# Substitutions in a nanobody against a DUF1320 protein

The starting design is a 112-residue nanobody that sits mainly against two loop regions of its target, a DUF1320 domain-containing protein from Flavobacteriaceae.

Starting design: EVQLVESGGGLVQAGGSLRLSCVASGITIGSSRMAWYRQPPGNERDWVATIFSDFTVYADSVKGRFTVSRDNAKNTLYLQMNSLEPEDTATYYCWDANNQIWGQGTLVTVSS

Target: MAINFQFITKDDLETRVFEQFIDESEQEDIEATEAIEKQAIALVKSKLRKRFDVGIIFSDAPYEGRDLIIWAITGIVTYRLVRRNAARKVPSDFVKEYDEVKEWLNAVRDGKENPELPLPEEVEQKLVNWGNSTNQDLYNY

Numbering runs sequentially along each chain and follows no antibody scheme. In CDR1, the binder's R33 hydrogen-bonds to the backbone of target F5, F7 and I8 and forms a salt bridge with target D60, despite the target's positive R66 nearby. Binder W47 in the framework covers target S59 to P62, while in CDR2, T50 hydrogen-bonds to target D60 and V57 rests against target S59. In CDR3, W95 lies against target T9, N98 hydrogen-bonds to target N4, and Q100 to target T9 and D11.

All structures and outcomes here come from computational prediction, and none from an assay. Each variant is built from and compared with the parent, the best design so far.

## Q100R

What happens when arginine replaces the binder's Q100? Predicted affinity falls sharply. Glutamine hydrogen-bonds to target T9 and D11, whereas the variant has no reliable placement on the target. A positive charge might seem suited to the acidic D11, so the contacts leave this drop unexplained.

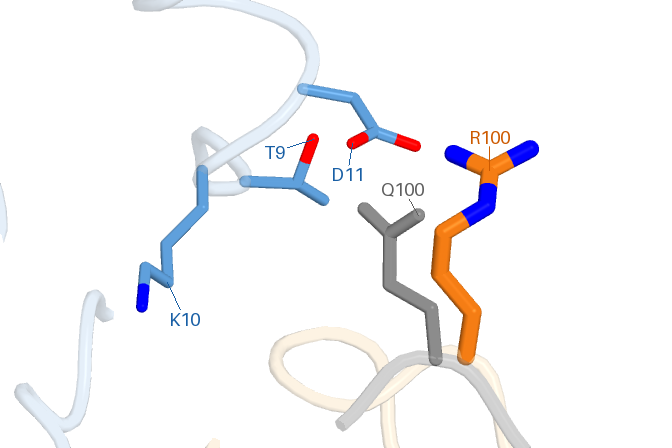
Q100R beside target T9, K10 and D11, with the old side chain in gray, the new one in orange and target residues in blue. Dashes in these pictures mark polar contacts in a single prediction; some don't hold up in repeat predictions, and the text doesn't count them.

## Q100K

How does lysine fare at this position? Q100K scores far below the parent, and its pose is uncertain. Both long, positive side chains do much worse than neutral glutamine, perhaps because of the target's nearby K10.

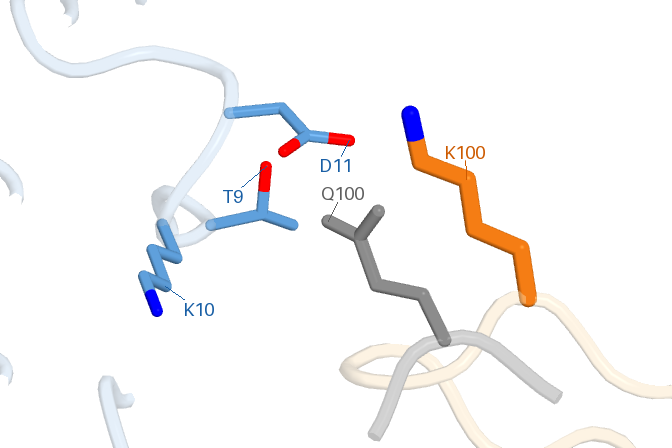
Q100K with target T9, K10 and D11.

## R33Y

What does tyrosine do in place of the binder's R33? The predicted effect is strongly negative, and no dependable complex emerges. Tyrosine has neither arginine's charge nor its array of hydrogen-bond donors, so it probably cannot hold target D60 and the backbone of target F5, F7 and I8 together.

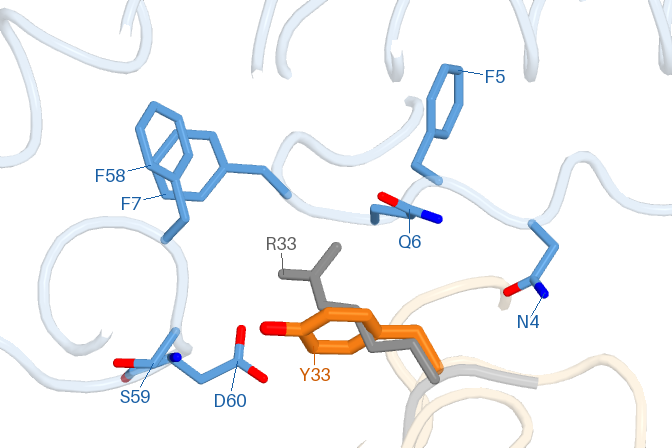
R33Y laid onto the parent's pose, near target N4 to F7 and F58 to D60.

## R33F, A35G and F52I

How do R33F, A35G and F52I act together? They make a far poorer predicted binder, with no clear docking position. In the parent, binder A35 only grazes target D60, and F52 grazes target Q6, F58 and S59. Losing the polar contacts of R33 is the likeliest cause, though the substitutions are not separated.

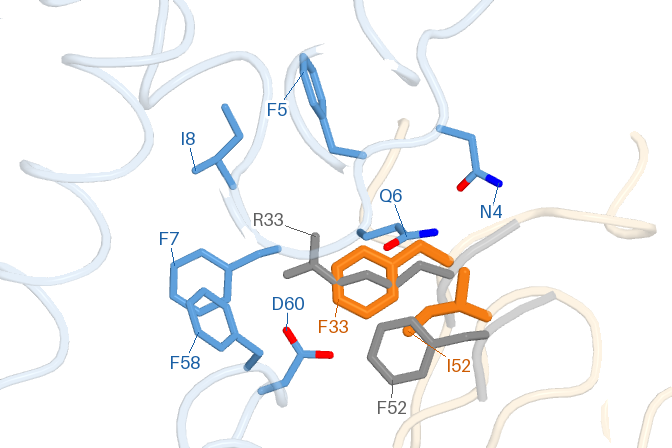
R33F and F52I overlaid on the parent's pose, with target N4 to I8, F58 and D60.

## S31H, T50I and F52Y

Where does a variant with S31H, T50I and F52Y land? It scores far below the parent and cannot be placed with confidence. Isoleucine lacks the hydroxyl that binder T50 offers target D60, while histidine and tyrosine enlarge side chains that only brush the target. Either lost polarity or added bulk could be responsible.

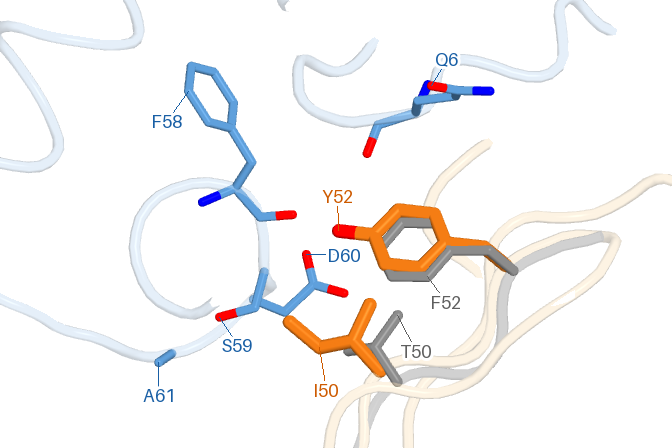
F52Y and T50I laid onto the parent's pose, beside target Q6 and F58 to A61.

## T50N

What follows when the binder's T50 becomes asparagine? Predicted affinity rises greatly, and T50N is carried forward. Asparagine keeps threonine's hydrogen bond and close fit to target D60, and also bonds to that residue's backbone. Its longer amide side chain plausibly grips the loop more completely. The gain comes even though binder W95 leaves target T9 and binder Q100 loses its hydrogen bond to target D11.

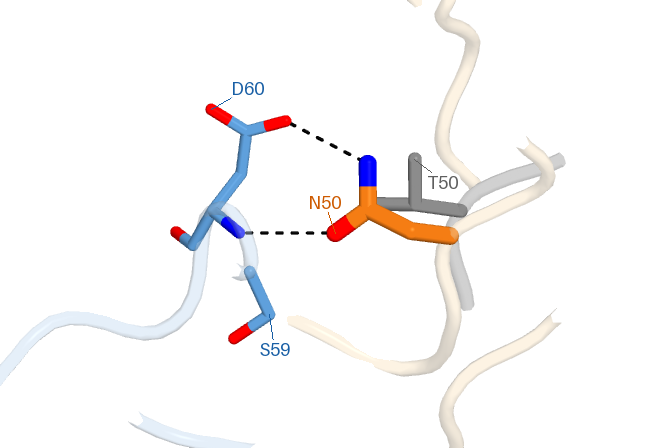
T50N with target S59 and D60.

## S32D, R33S and W95Y

What is the combined effect of S32D, R33S and W95Y? The predicted effect is heavily negative, leaving the pose unresolved. In the parent, binder S32 skims target N4, W95 leans on target D60, and R33 links target D60 to the target's N-terminal backbone. Serine is probably too short to span that gap, although the other substitutions may also contribute.

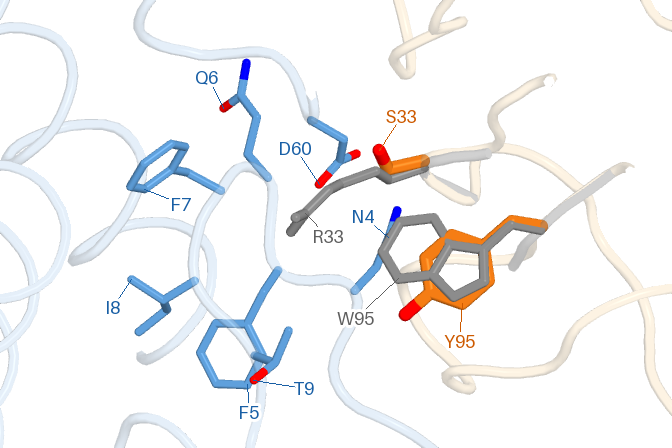
R33S and W95Y overlaid on the parent's pose, with target N4 to T9 and D60.

## S31D

How does aspartate compare with the binder's S31? S31D scores about level with the parent and is not kept. Both residues hydrogen-bond to target N4 through their own backbone, which may be why the side chain makes so little difference.

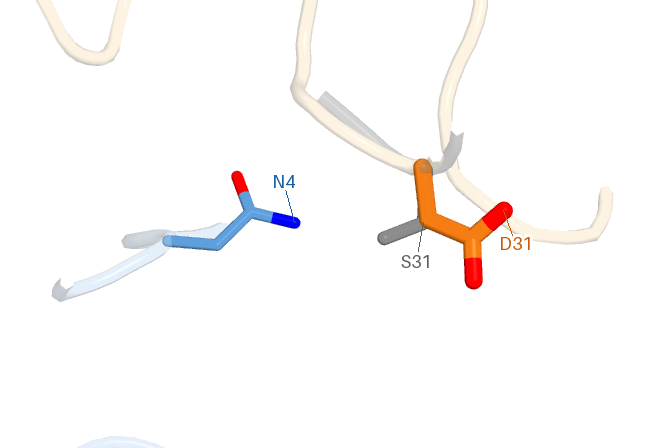
S31D next to target N4.

## R33I, Y58H and N98R

What do R33I, Y58H and N98R bring? Predicted affinity falls steeply, and the model finds no trustworthy arrangement. Isoleucine cannot supply the salt bridge or side-chain hydrogen bonds of binder R33. The variant also replaces N98, which bonds to target N4, and Y58, which lightly meets target I56, so the loss cannot be assigned to one position.

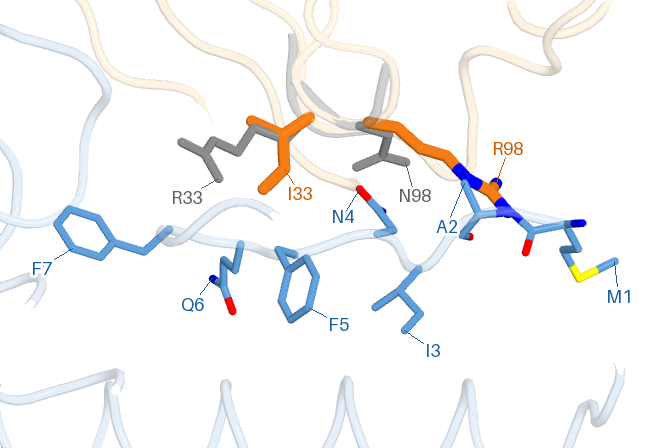
R33I and N98R laid onto the parent's pose, along target M1 to F7.

## F52G

What happens when glycine replaces the binder's F52? The variant is a better predicted binder and becomes the parent. Phenylalanine presses against target Q6, which glycine hardly reaches, but its neighbors take over. Binder S53 now hydrogen-bonds to Q6, binder F55 settles against it, and binder N50 meets target S59. Removing the ring seems to let the rest of CDR2 fit more closely.

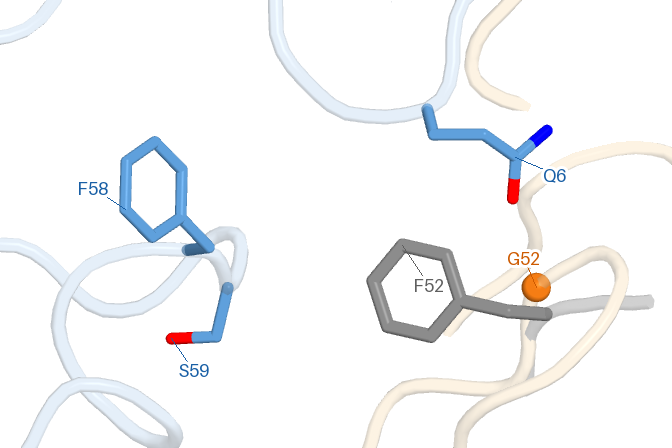
F52G with target Q6, F58 and S59.

## N98Y

How does tyrosine do in place of the binder's N98? N98Y scores below the parent. A hydrogen bond to target N4 gives way to packing against target A2 and I3. Those nonpolar residues are reasonable partners for a ring, but apparently do not make up for the polar contact.

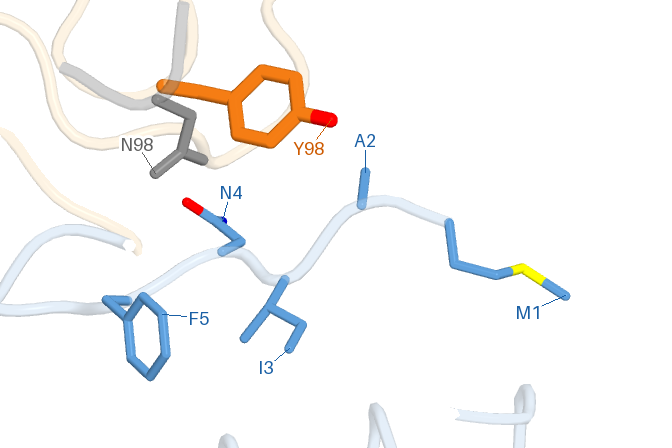
N98Y beside target M1 to F5.

## S32T, V57L and N98L

What comes of combining S32T, V57L and N98L? The result is a much poorer predicted binder. Binder T32 sits more firmly against target N4 than serine does, and L57 keeps target G55 and S59 but loses I56. Binder L98 trades the hydrogen bond to target N4 for contact with target A2. That trade resembles N98Y and may explain part of the loss, which occurs despite new hydrogen bonds from binder R33 and Q100.

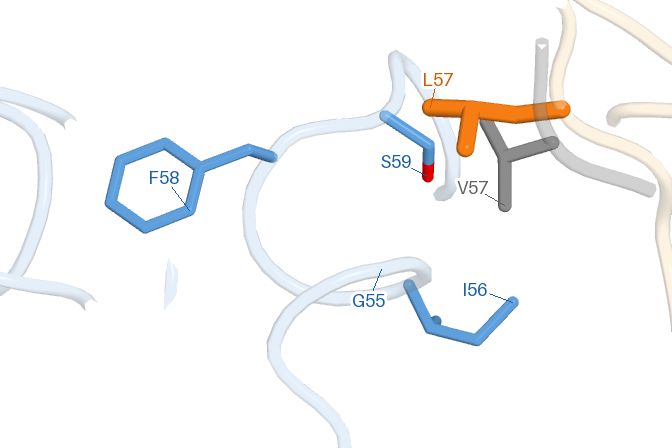
V57L with target G55, I56, F58 and S59.

## G30S, N50T and G52F

How does the design respond to G30S, N50T and G52F? Its predicted affinity falls a long way. Binder position 30 has no lasting target contact with either residue, while the other substitutions restore the starting CDR2. Position 50 loses its bond to the backbone of target D60, and binder S53 and F55 lose their hold on target Q6. Undoing the earlier gains is the likely explanation.

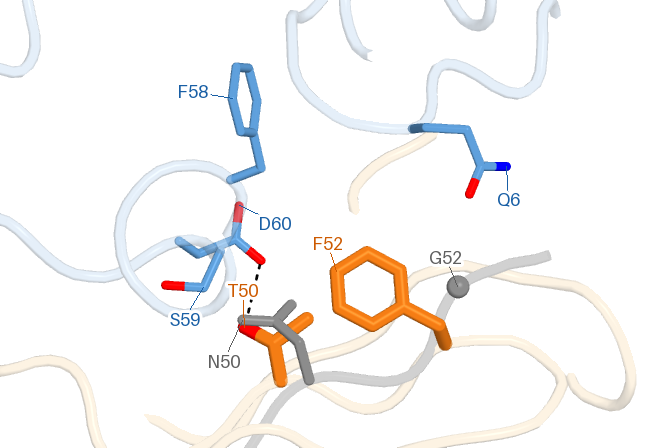
N50T and G52F near target Q6, F58, S59 and D60.

## G52K

What does lysine do in place of the binder's G52? The predicted effect is negative. Where glycine makes almost no contact, lysine hydrogen-bonds to the backbone of target Q6 and F58. However, binder W47 shifts from target I56, S59 and D60 toward P62. Fitting a long side chain here may disturb the surrounding interface by more than its new bonds are worth.

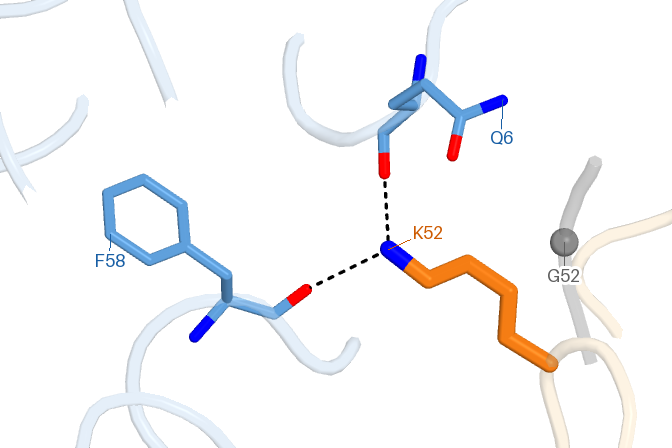
G52K with target Q6 and F58.

## W95R

How does arginine compare with the binder's W95? W95R scores far below the parent. Tryptophan lies against target D60, but arginine makes no persistent target contact despite its complementary charge. Binder W47 and F55 also lose packing, although binder K63 gains a salt bridge with target E121. The broad ring may support the interface in a way a flexible chain cannot.

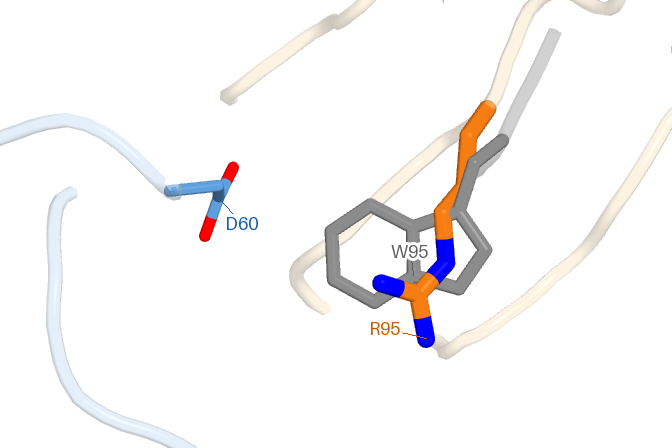
W95R near target D60.

## S32W, F55W and Y58Q

What results from S32W, F55W and Y58Q together? Predicted affinity rises, and all three pass into the new parent. Where serine only skims target N4, binder W32 spreads across target A2, I3 and N4. Binder W55 exchanges phenylalanine's packing against target Q6 for a hydrogen bond and also rests on target S59, while binder V57 loses target G55 and S59. Binder position 58 stays at the edge of target I56. The tryptophans plausibly help through their larger surface and ring NH, but neither is tested alone.

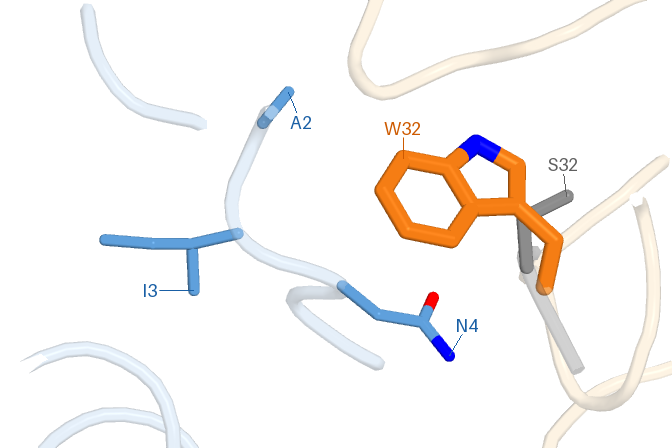
S32W beside target A2, I3 and N4.

## R33Y, N50P and G52R

Where do R33Y, N50P and G52R leave the design? It becomes a far poorer predicted binder, with no convincing pose. The variant removes the binder's R33 and N50 side chains, which both engage target D60, and puts a long one where glycine leaves room near target Q6. Any of these could contribute.

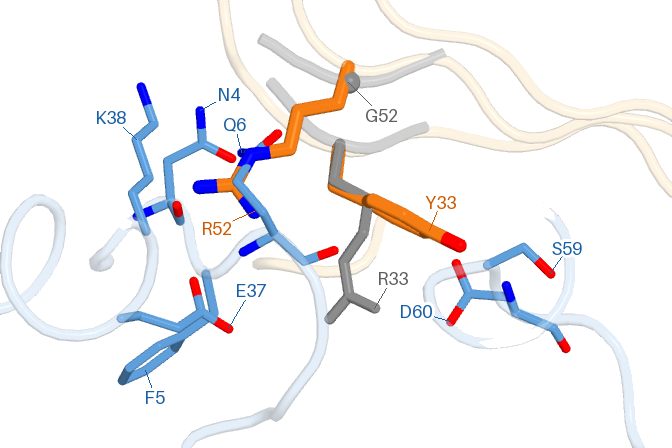
R33Y and G52R overlaid on the parent's pose, with target N4 to Q6, E37, K38, S59 and D60.

## The final design: S32W, T50N, F52G, F55W and Y58Q

The best design is the S32W, F55W and Y58Q variant, which inherits T50N and F52G. Its predicted affinity is far above that of the starting design, and its interface is modelled with confidence.

Final design: EVQLVESGGGLVQAGGSLRLSCVASGITIGSWRMAWYRQPPGNERDWVANIGSDWTVQADSVKGRFTVSRDNAKNTLYLQMNSLEPEDTATYYCWDANNQIWGQGTLVTVSS

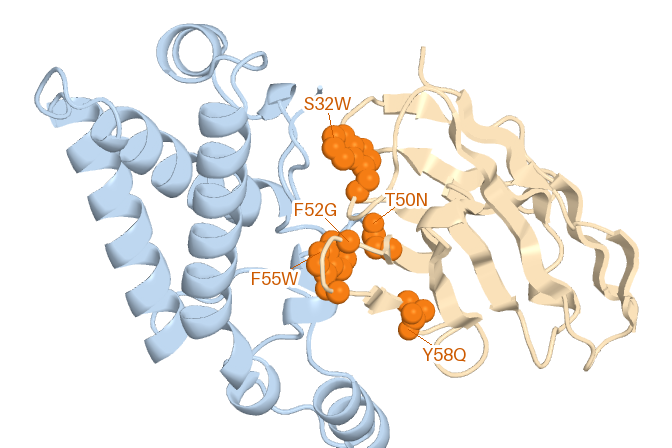
The whole final complex, with the target in pale blue, the binder in pale orange and side chains that differ from the start as orange spheres.

## What this target wants from a binder

The predictions favor a binder that holds both the target's N-terminal stretch, A2 to I8, and its loop around D60. Arginine at binder position 33 joins the two through a salt bridge and hydrogen bonds to the target's backbone. Asparagine at 50 strengthens the modelled grip on target D60, with the binder's W47 and W95 rings alongside.

Near target Q6, they favor glycine at binder position 52, apparently leaving room for binder S53 and W55 to hydrogen-bond. Near the target's N-terminus, asparagine at binder position 98 is preferred to tyrosine. Tryptophans at binder positions 32 and 55 are supported only as a set with Y58Q.

The predictions argue against replacing the binder's R33, putting bulky residues at 52, or exchanging W95 for arginine. Positive side chains at binder position 100 are also disfavored, at least in the starting design. Across these variants, a new contact needs to be weighed against the contacts it displaces.